The target is the large secreted protein from Mycobacteriaceae.

Target sequence: MRTLLALTAAVLAVSTAPAASAETAVLPERPGGAGVVFTDNPAIVDPLPMRAESFSRVADDRAVAVHFTTGTPQCYGVHATVAETPETVTVDLRSGTLPEAVGQACILIAVAGTVDVPLQNPLGARQVLTAF

Starting nanobody, numbered sequentially along the chain: QVQLVESGGGLVQPGGSLRLSCAASRSLTRFYSMGWYRQAPGKERESVASHYNDGSTEYADSVKGRFTISRDNAKNTVYLQMNSLKPEDTAVYYCTTFRRRAGLVSWGQGTQVTVSS

Predicted starting complex, target first:
Amino acid sequence: MRTLLALTAAVLAVSTAPAASAETAVLPERPGGAGVVFTDNPAIVDPLPMRAESFSRVADDRAVAVHFTTGTPQCYGVHATVAETPETVTVDLRSGTLPEAVGQACILIAVAGTVDVPLQNPLGARQVLTAF
Amino acid sequence: QVQLVESGGGLVQPGGSLRLSCAASRSLTRFYSMGWYRQAPGKERESVASHYNDGSTEYADSVKGRFTISRDNAKNTVYLQMNSLKPEDTAVYYCTTFRRRAGLVSWGQGTQVTVSS
Repeated sequence: MRTLLALTAAVLAVSTAPAASAETAVLPERPGGAGVVFTDNPAIVDPLPMRAESFSRVADDRAVAVHFTTGTPQCYGVHATVAETPETVTVDLRSGTLPEAVGQACILIAVAGTVDVPLQNPLGARQVLTAF
Repeated sequence: QVQLVESGGGLVQPGGSLRLSCAASRSLTRFYSMGWYRQAPGKERESVASHYNDGSTEYADSVKGRFTISRDNAKNTVYLQMNSLKPEDTAVYYCTTFRRRAGLVSWGQGTQVTVSS
């Protein structure tokens, strides 16, 4: 963990709280188009936070294409939510097993993926962050 | 998030041996499958050896009988013993982890193995 994460940690300088805090980082903008397309799936089993790798803008500016690495789409899925402020869009990306794949012998290979994540407001000039 | 650091690469003659090590930054639990991939110049990265959560192993056909993957959870380390090395084994070797239930993947920086007379 490097970069500007310290800025958000400084805001959370209440060090006496026992509750765990998610880390965040700037999500870099990169060209899209190479990864396997995943569809957002809120039903994934045993989801865990996953650091997104990059994002791309989409044509109408009302979503971001979020890029990541997970397992094959036959066995694994992702679920993404966003928290929006006037200055930032924070993507909370989760990865887990598809419900229909629970108990199956899944091939454990790394797959580059992408998922379109809708926004309430156009992205504009806001900074995109990844929570993990 | 797991950081992985490979070591043990180098230059070796055909027929020689090397032992690669991969140290993990955190405890490797039974939820992590571990593996080694390699990438030769101009080629795609390929799986070499895997050590699955249940203790089973799997090898690429090109290395079966010559390479052995092993795992020491107390040391947070996975090893690749490479025997009877051939020039076609020349590549950068990457350690990986795969958290089976979630599909979370980590990669090391790689270690160069060169097999040449």

All structures described here, and all gains or losses in binding, are computed rather than measured.

## Trial 1

After F98V, R101Y and A102P, predicted affinity is far lower than in the starting design, which remains the running best. No reliable pose emerges. These CDR3 edits shrink a ring that rests against target G71, Y76, L108 and I109, and remove the charge that pairs with target D46. Proline also lacks the amide hydrogen that A102 can offer for backbone hydrogen bonding near target S95 and G96.

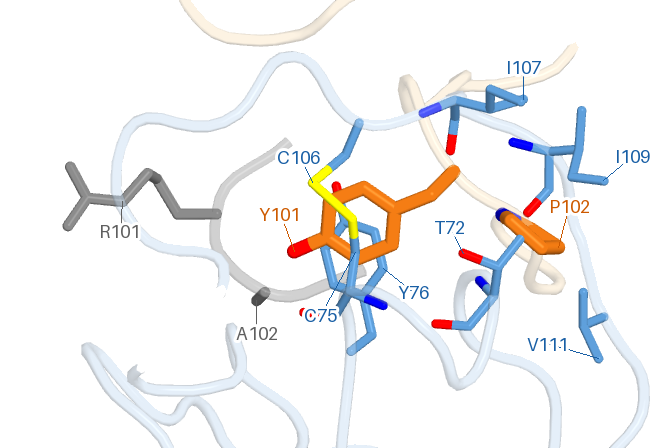
R101Y and A102P are overlaid on the earlier pose near target Y76, C106 and I109, with old side chains gray, new ones orange and target residues blue. These views use one predicted model apiece and draw its polar contacts as dashes; the discussion ignores those that don't recur across predictions.

## Trial 2

If the binder undergoes T57I, F98I and R100T, its complex is expected to form much less readily, and the edits are dropped. Binder T57 has no stable contact to lose, but F98 and R100 both lie against target L108. Their shorter, β-branched replacements may cover it poorly, although the placement is too uncertain to tell.

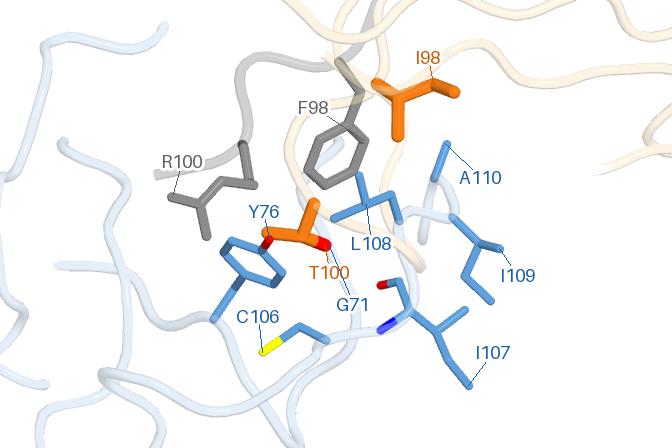
F98I and R100T are overlaid on the earlier pose beside target Y76, L108 and I109.

## Trial 3

In silico, Y52I, R99D, A102P and V105I should lower affinity sharply. The variant has no dependable pose and is set aside. Originally, binder Y52 meets target L108, R99 meets L48, and V105 meets T69 and A110. Proline again intrudes on the hydrogen-bonded backbone at 102, while the new aspartate may repel target D46.

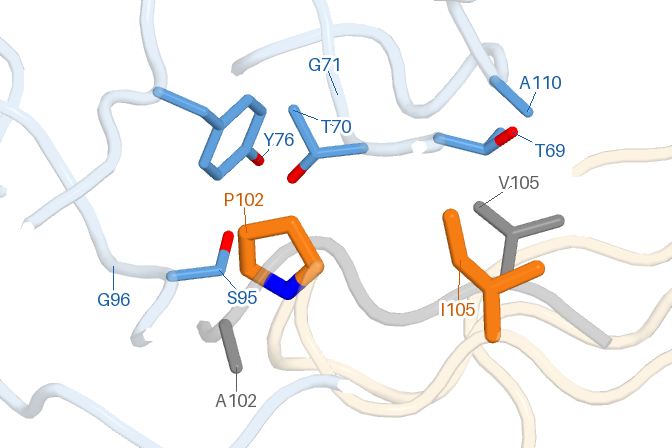
A102P and V105I are shown near target T69, S95, G96 and A110.

## Trial 4

In the S33P, Y52P, R100N and L104Y variant, predicted recognition is far poorer than in the running best, which stands. Two prolines could distort the binder around target L108, and a bulky, partly polar ring replaces the leucine that fits against target L48 and M50. Without a trustworthy pose, both explanations remain conjecture.

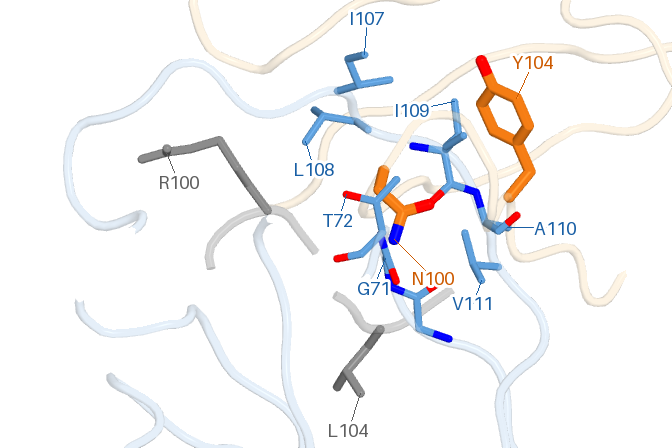
L104Y and R100N are overlaid on the earlier pose near target T70, L108 and A110.

## Trial 5

Against the target, S33F, G103R and L104N make for a much worse predicted binder, and none is kept. No convincing pose is found. Binder S33 only grazes target L108, but G103 lies close enough to hydrogen-bond to target T70 through its backbone, so arginine may not fit. Asparagine is also a poor chemical partner for target L48 and M50.

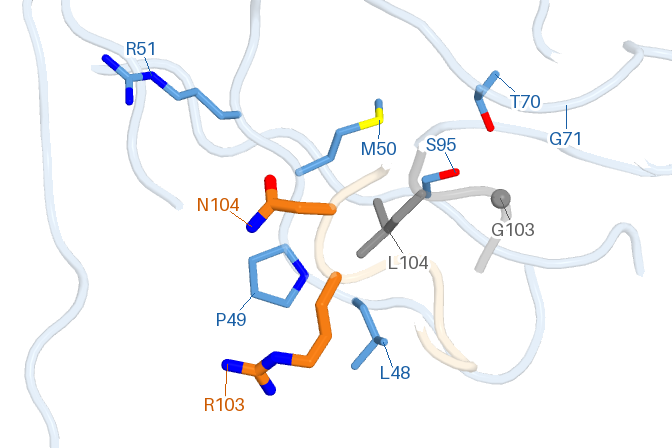
G103R and L104N are overlaid on the earlier pose beside target L48, M50 and T70.

## Trial 6

After Y32E, N53S and G103A, modelled affinity is higher, and this variant becomes the running best. Binder positions 32 and 53 make no consistent contact before or after. The new methyl group at 103 nestles against target T70 and Y76, replacing glycine's hydrogen bond to T70, while backbone bonds from binder R100 to target Y76 and from A102 to G96 disappear. Filling a small gap could outweigh those losses, but the three edits are not tested separately.

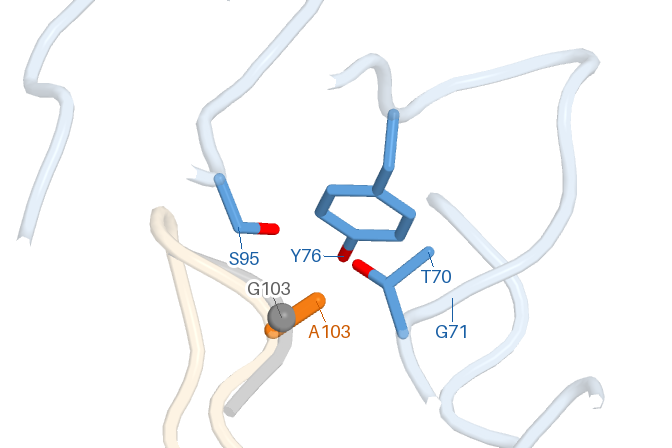
G103A is shown with target T70, G71, Y76 and S95.

## Trial 7

If the binder undergoes F98L, R100A, L104V and V105L, the complex is predicted to form far less readily, so the running best is retained. The pose becomes uncertain. All four replacements are nonpolar, yet they shorten the side chains facing target L108, L48 and M50 and enlarge the one facing T69 and A110. Shape and reach therefore seem to matter alongside hydrophobicity.

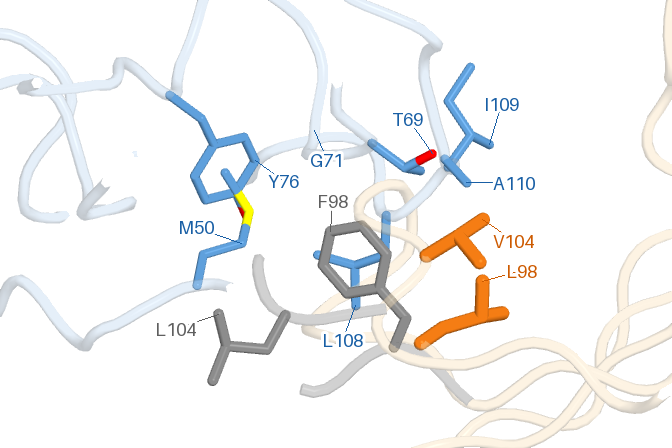
F98L and L104V are overlaid on the earlier pose near target M50, Y76 and L108.

## Trial 8

In silico, F98R, L104R and V105K should greatly reduce affinity, and they are discarded. Three nonpolar binder residues, which cover a surface including target L48, M50, L108, I109 and A110, become positively charged. Burying those charges would be costly, which may explain why no credible pose appears.

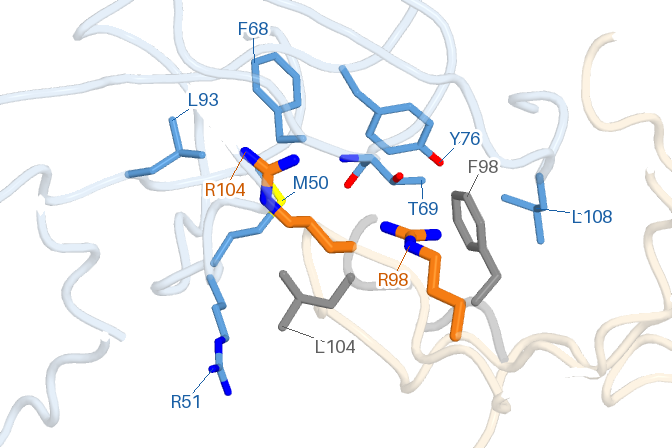
F98R and L104R are overlaid on the earlier pose near target M50, Y76 and L108.

## Trial 9

In the L28I, S33L and F98M variant, computed recognition is improved over the running best, and all three edits carry forward. Binder position 28 stays out of contact, but L33 now reaches target L108. The flexible M98 keeps target L108 and I109, exchanging G71 and Y76 for A110.

Binder R100 regains its backbone bond to target Y76 and bonds to the backbone of C106, while binder R101 bonds to the backbone of target D46. In return, binder Y37 loses its bond to target A110, Y52 its packing on L108, and R101 its backbone pairing with T97. A better combined fit around target L108 is a plausible source of the gain.

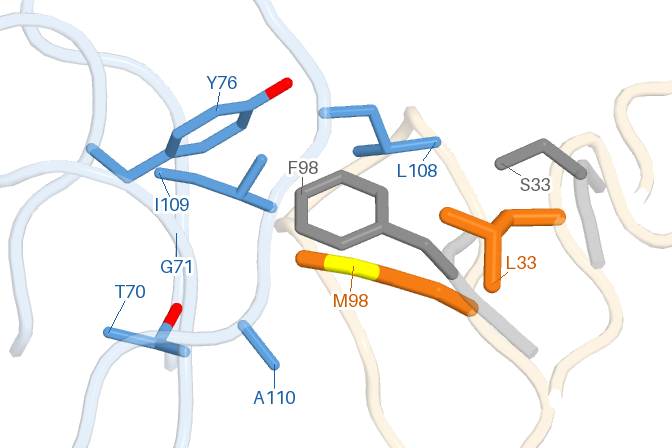
F98M and S33L are shown beside target L108, I109 and A110.

## Trial 10

Against the target, R101M, A102Y and V105Q make for a far weaker predicted binder, with no settled pose, and are not adopted. Methionine cannot reproduce arginine's side-chain bond to the backbone of target D46. Tyrosine probably crowds the space where binder A102 meets target L48, T70 and S95, and glutamine brings a longer, polar group to target T69.

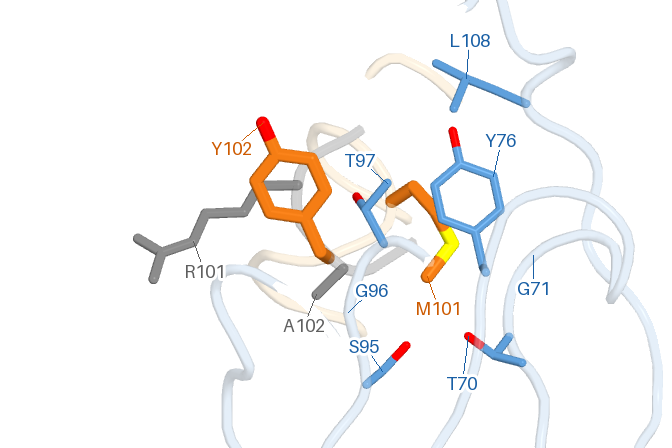
A102Y and R101M are shown near target Y76, S95, G96 and T97.

## Trial 11

After L33N, M98L and L104A, expected affinity is much lower, and the running best is unchanged. The variant cannot be placed reliably. Asparagine puts a polar group against target L108, leucine branches where methionine extends along L108 to A110, and alanine is probably too short to span L48 and M50. Both hydrophobic patches may thus be weakened together.

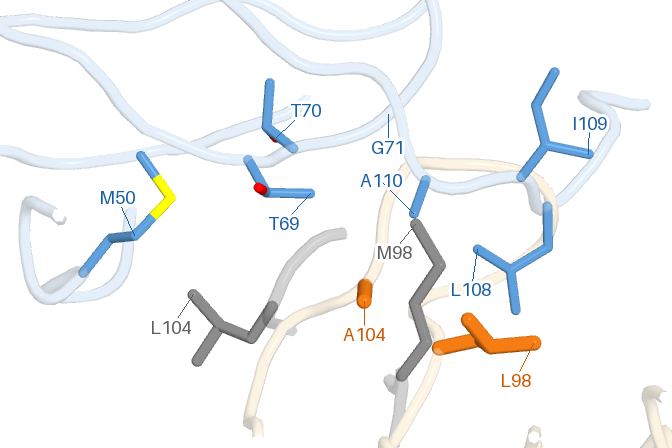
M98L and L104A are overlaid on the earlier pose near target M50, L108 and I109.

## Trial 12

If the binder undergoes R30S, M34V, T57I and E58D, its complex is predicted to form more readily, making this the running best. None of these positions holds a steady contact before or after. However, binder framework residues Y37 and W107 now lie against target A110, and Y37 recovers its bond to that residue's backbone. An indirect adjustment is possible, but the contacts do not show how it arises.

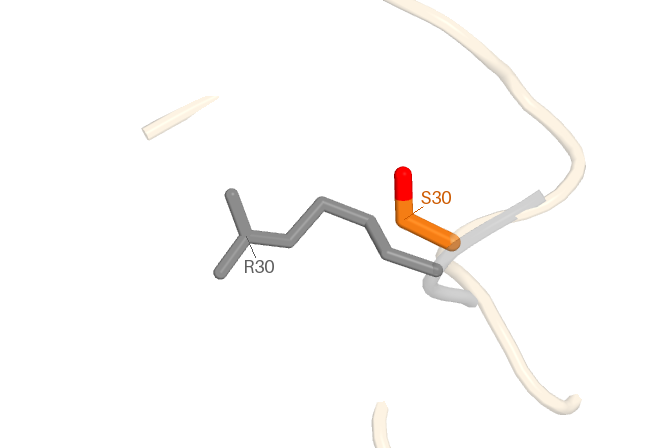
R30S is shown, with no target residue near enough to be drawn.

## Trial 13

In silico, L33I, R99W and A102S should lower affinity substantially, and they are rejected. Binder I33 still meets target L108, and W99 only brushes it, as arginine does. Binder S102 keeps its contact with target L48 and its bond to S95, but loses the packing on S95 and the bond to T70. Binder Y37 and Y52 also lose their bonds to the target backbone at A110 and L108. These losses apparently outweigh the gains, which include a bond from binder W107 to target E53.

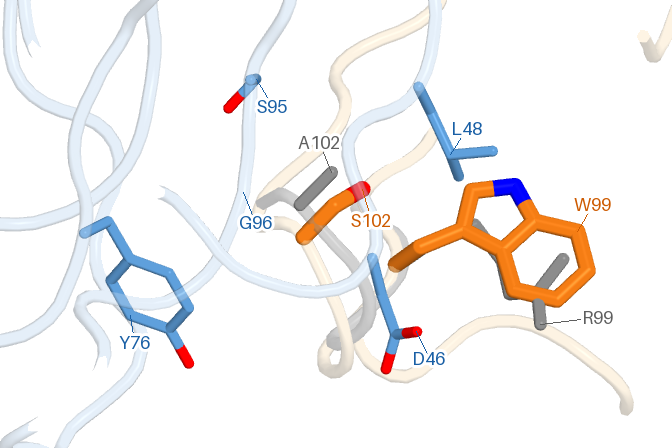
A102S and R99W are shown near target L48, Y76 and S95.

## Trial 14

In the E32T, R100S and R101Y variant, predicted recognition is much poorer than in the running best, which is kept. No clear pose results. Binder E32 has only marginal contact with target L108, so the arginines are the likelier cause. Their long side chains donate hydrogen bonds to the target backbone at C106 and D46, a geometry that serine and tyrosine may not match.

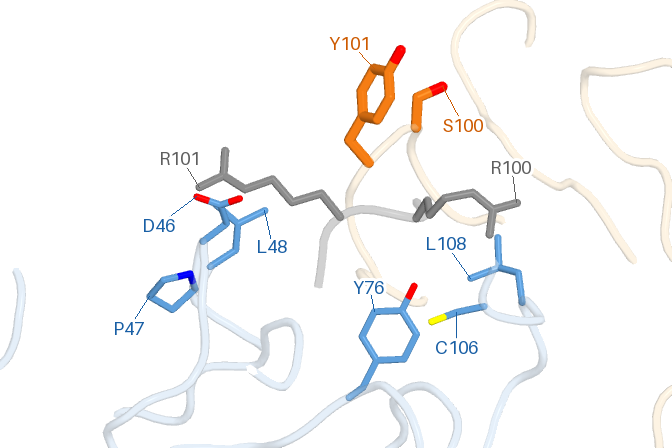
R101Y and R100S are overlaid on the earlier pose near target D46, L48 and C106.

## Trial 15

Against the target, R100G, R101H and L104Y make for a far worse binder in the predictions, and are left behind. Binder G100 preserves the backbone bond to target Y76 but loses the bond to C106. Binder H101 keeps target L48 but loses D46, and Y104 merely skims target L48, P49 and M50. A new contact between binder W107 and target T69 seems insufficient compensation.

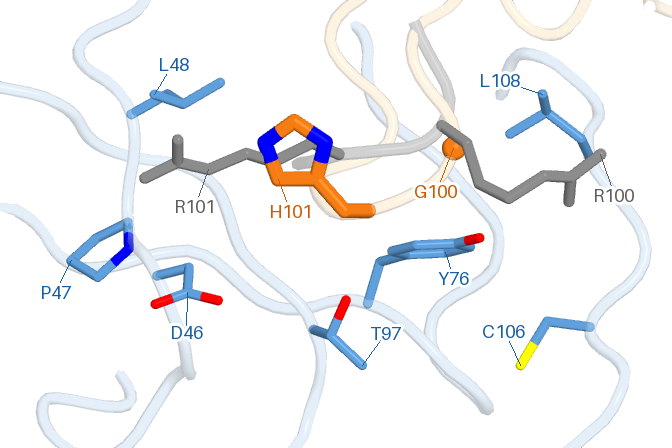
R101H and R100G are shown near target D46, L48, Y76 and C106.

## The resulting design

The best design overall comes from trial 12 and combines the edits of trials 6, 9 and 12. It has a confidently modelled interface and is predicted to bind far better than the starting nanobody.

Final sequence: QVQLVESGGGLVQPGGSLRLSCAASRSITSFELVGWYRQAPGKERESVASHYSDGSIDYADSVKGRFTISRDNAKNTVYLQMNSLKPEDTAVYYCTTMRRRAALVSWGQGTQVTVSS

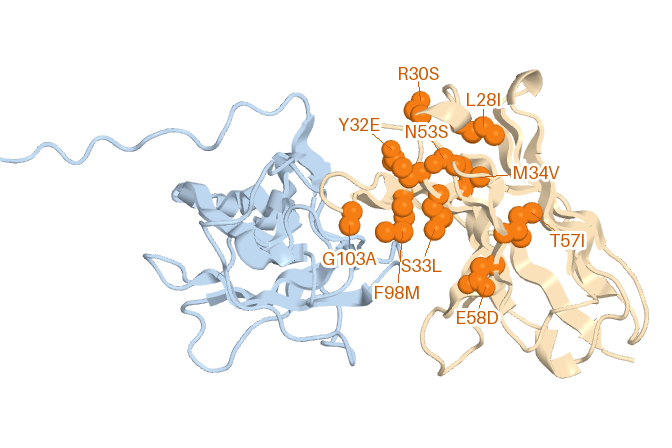
The final complex is shown with the target pale blue, the binder pale orange and side chains that differ from the start as orange spheres.

Because every trial combines edits, preferences at single positions remain inferences. The predictions favor an interface carried mainly by CDR3, with nonpolar cover on two target patches. Binder L33 and M98 serve the stretch from target L108 to A110, supported by V105, Y37 and W107, while binder L104 covers target L48 and M50. Between the patches, small alanines at binder 102 and 103 fit against target S95, T70 and Y76. Long hydrogen-bond donors, the arginines at binder 100 and 101, reach the target backbone at C106 and D46, and binder Y37 and Y52 add bonds to it at A110 and L108.

The predictions disfavor combinations that put charged or polar groups on the hydrophobic patches, replace either arginine or L104, or introduce proline at 102 or bulk at 102 and 103.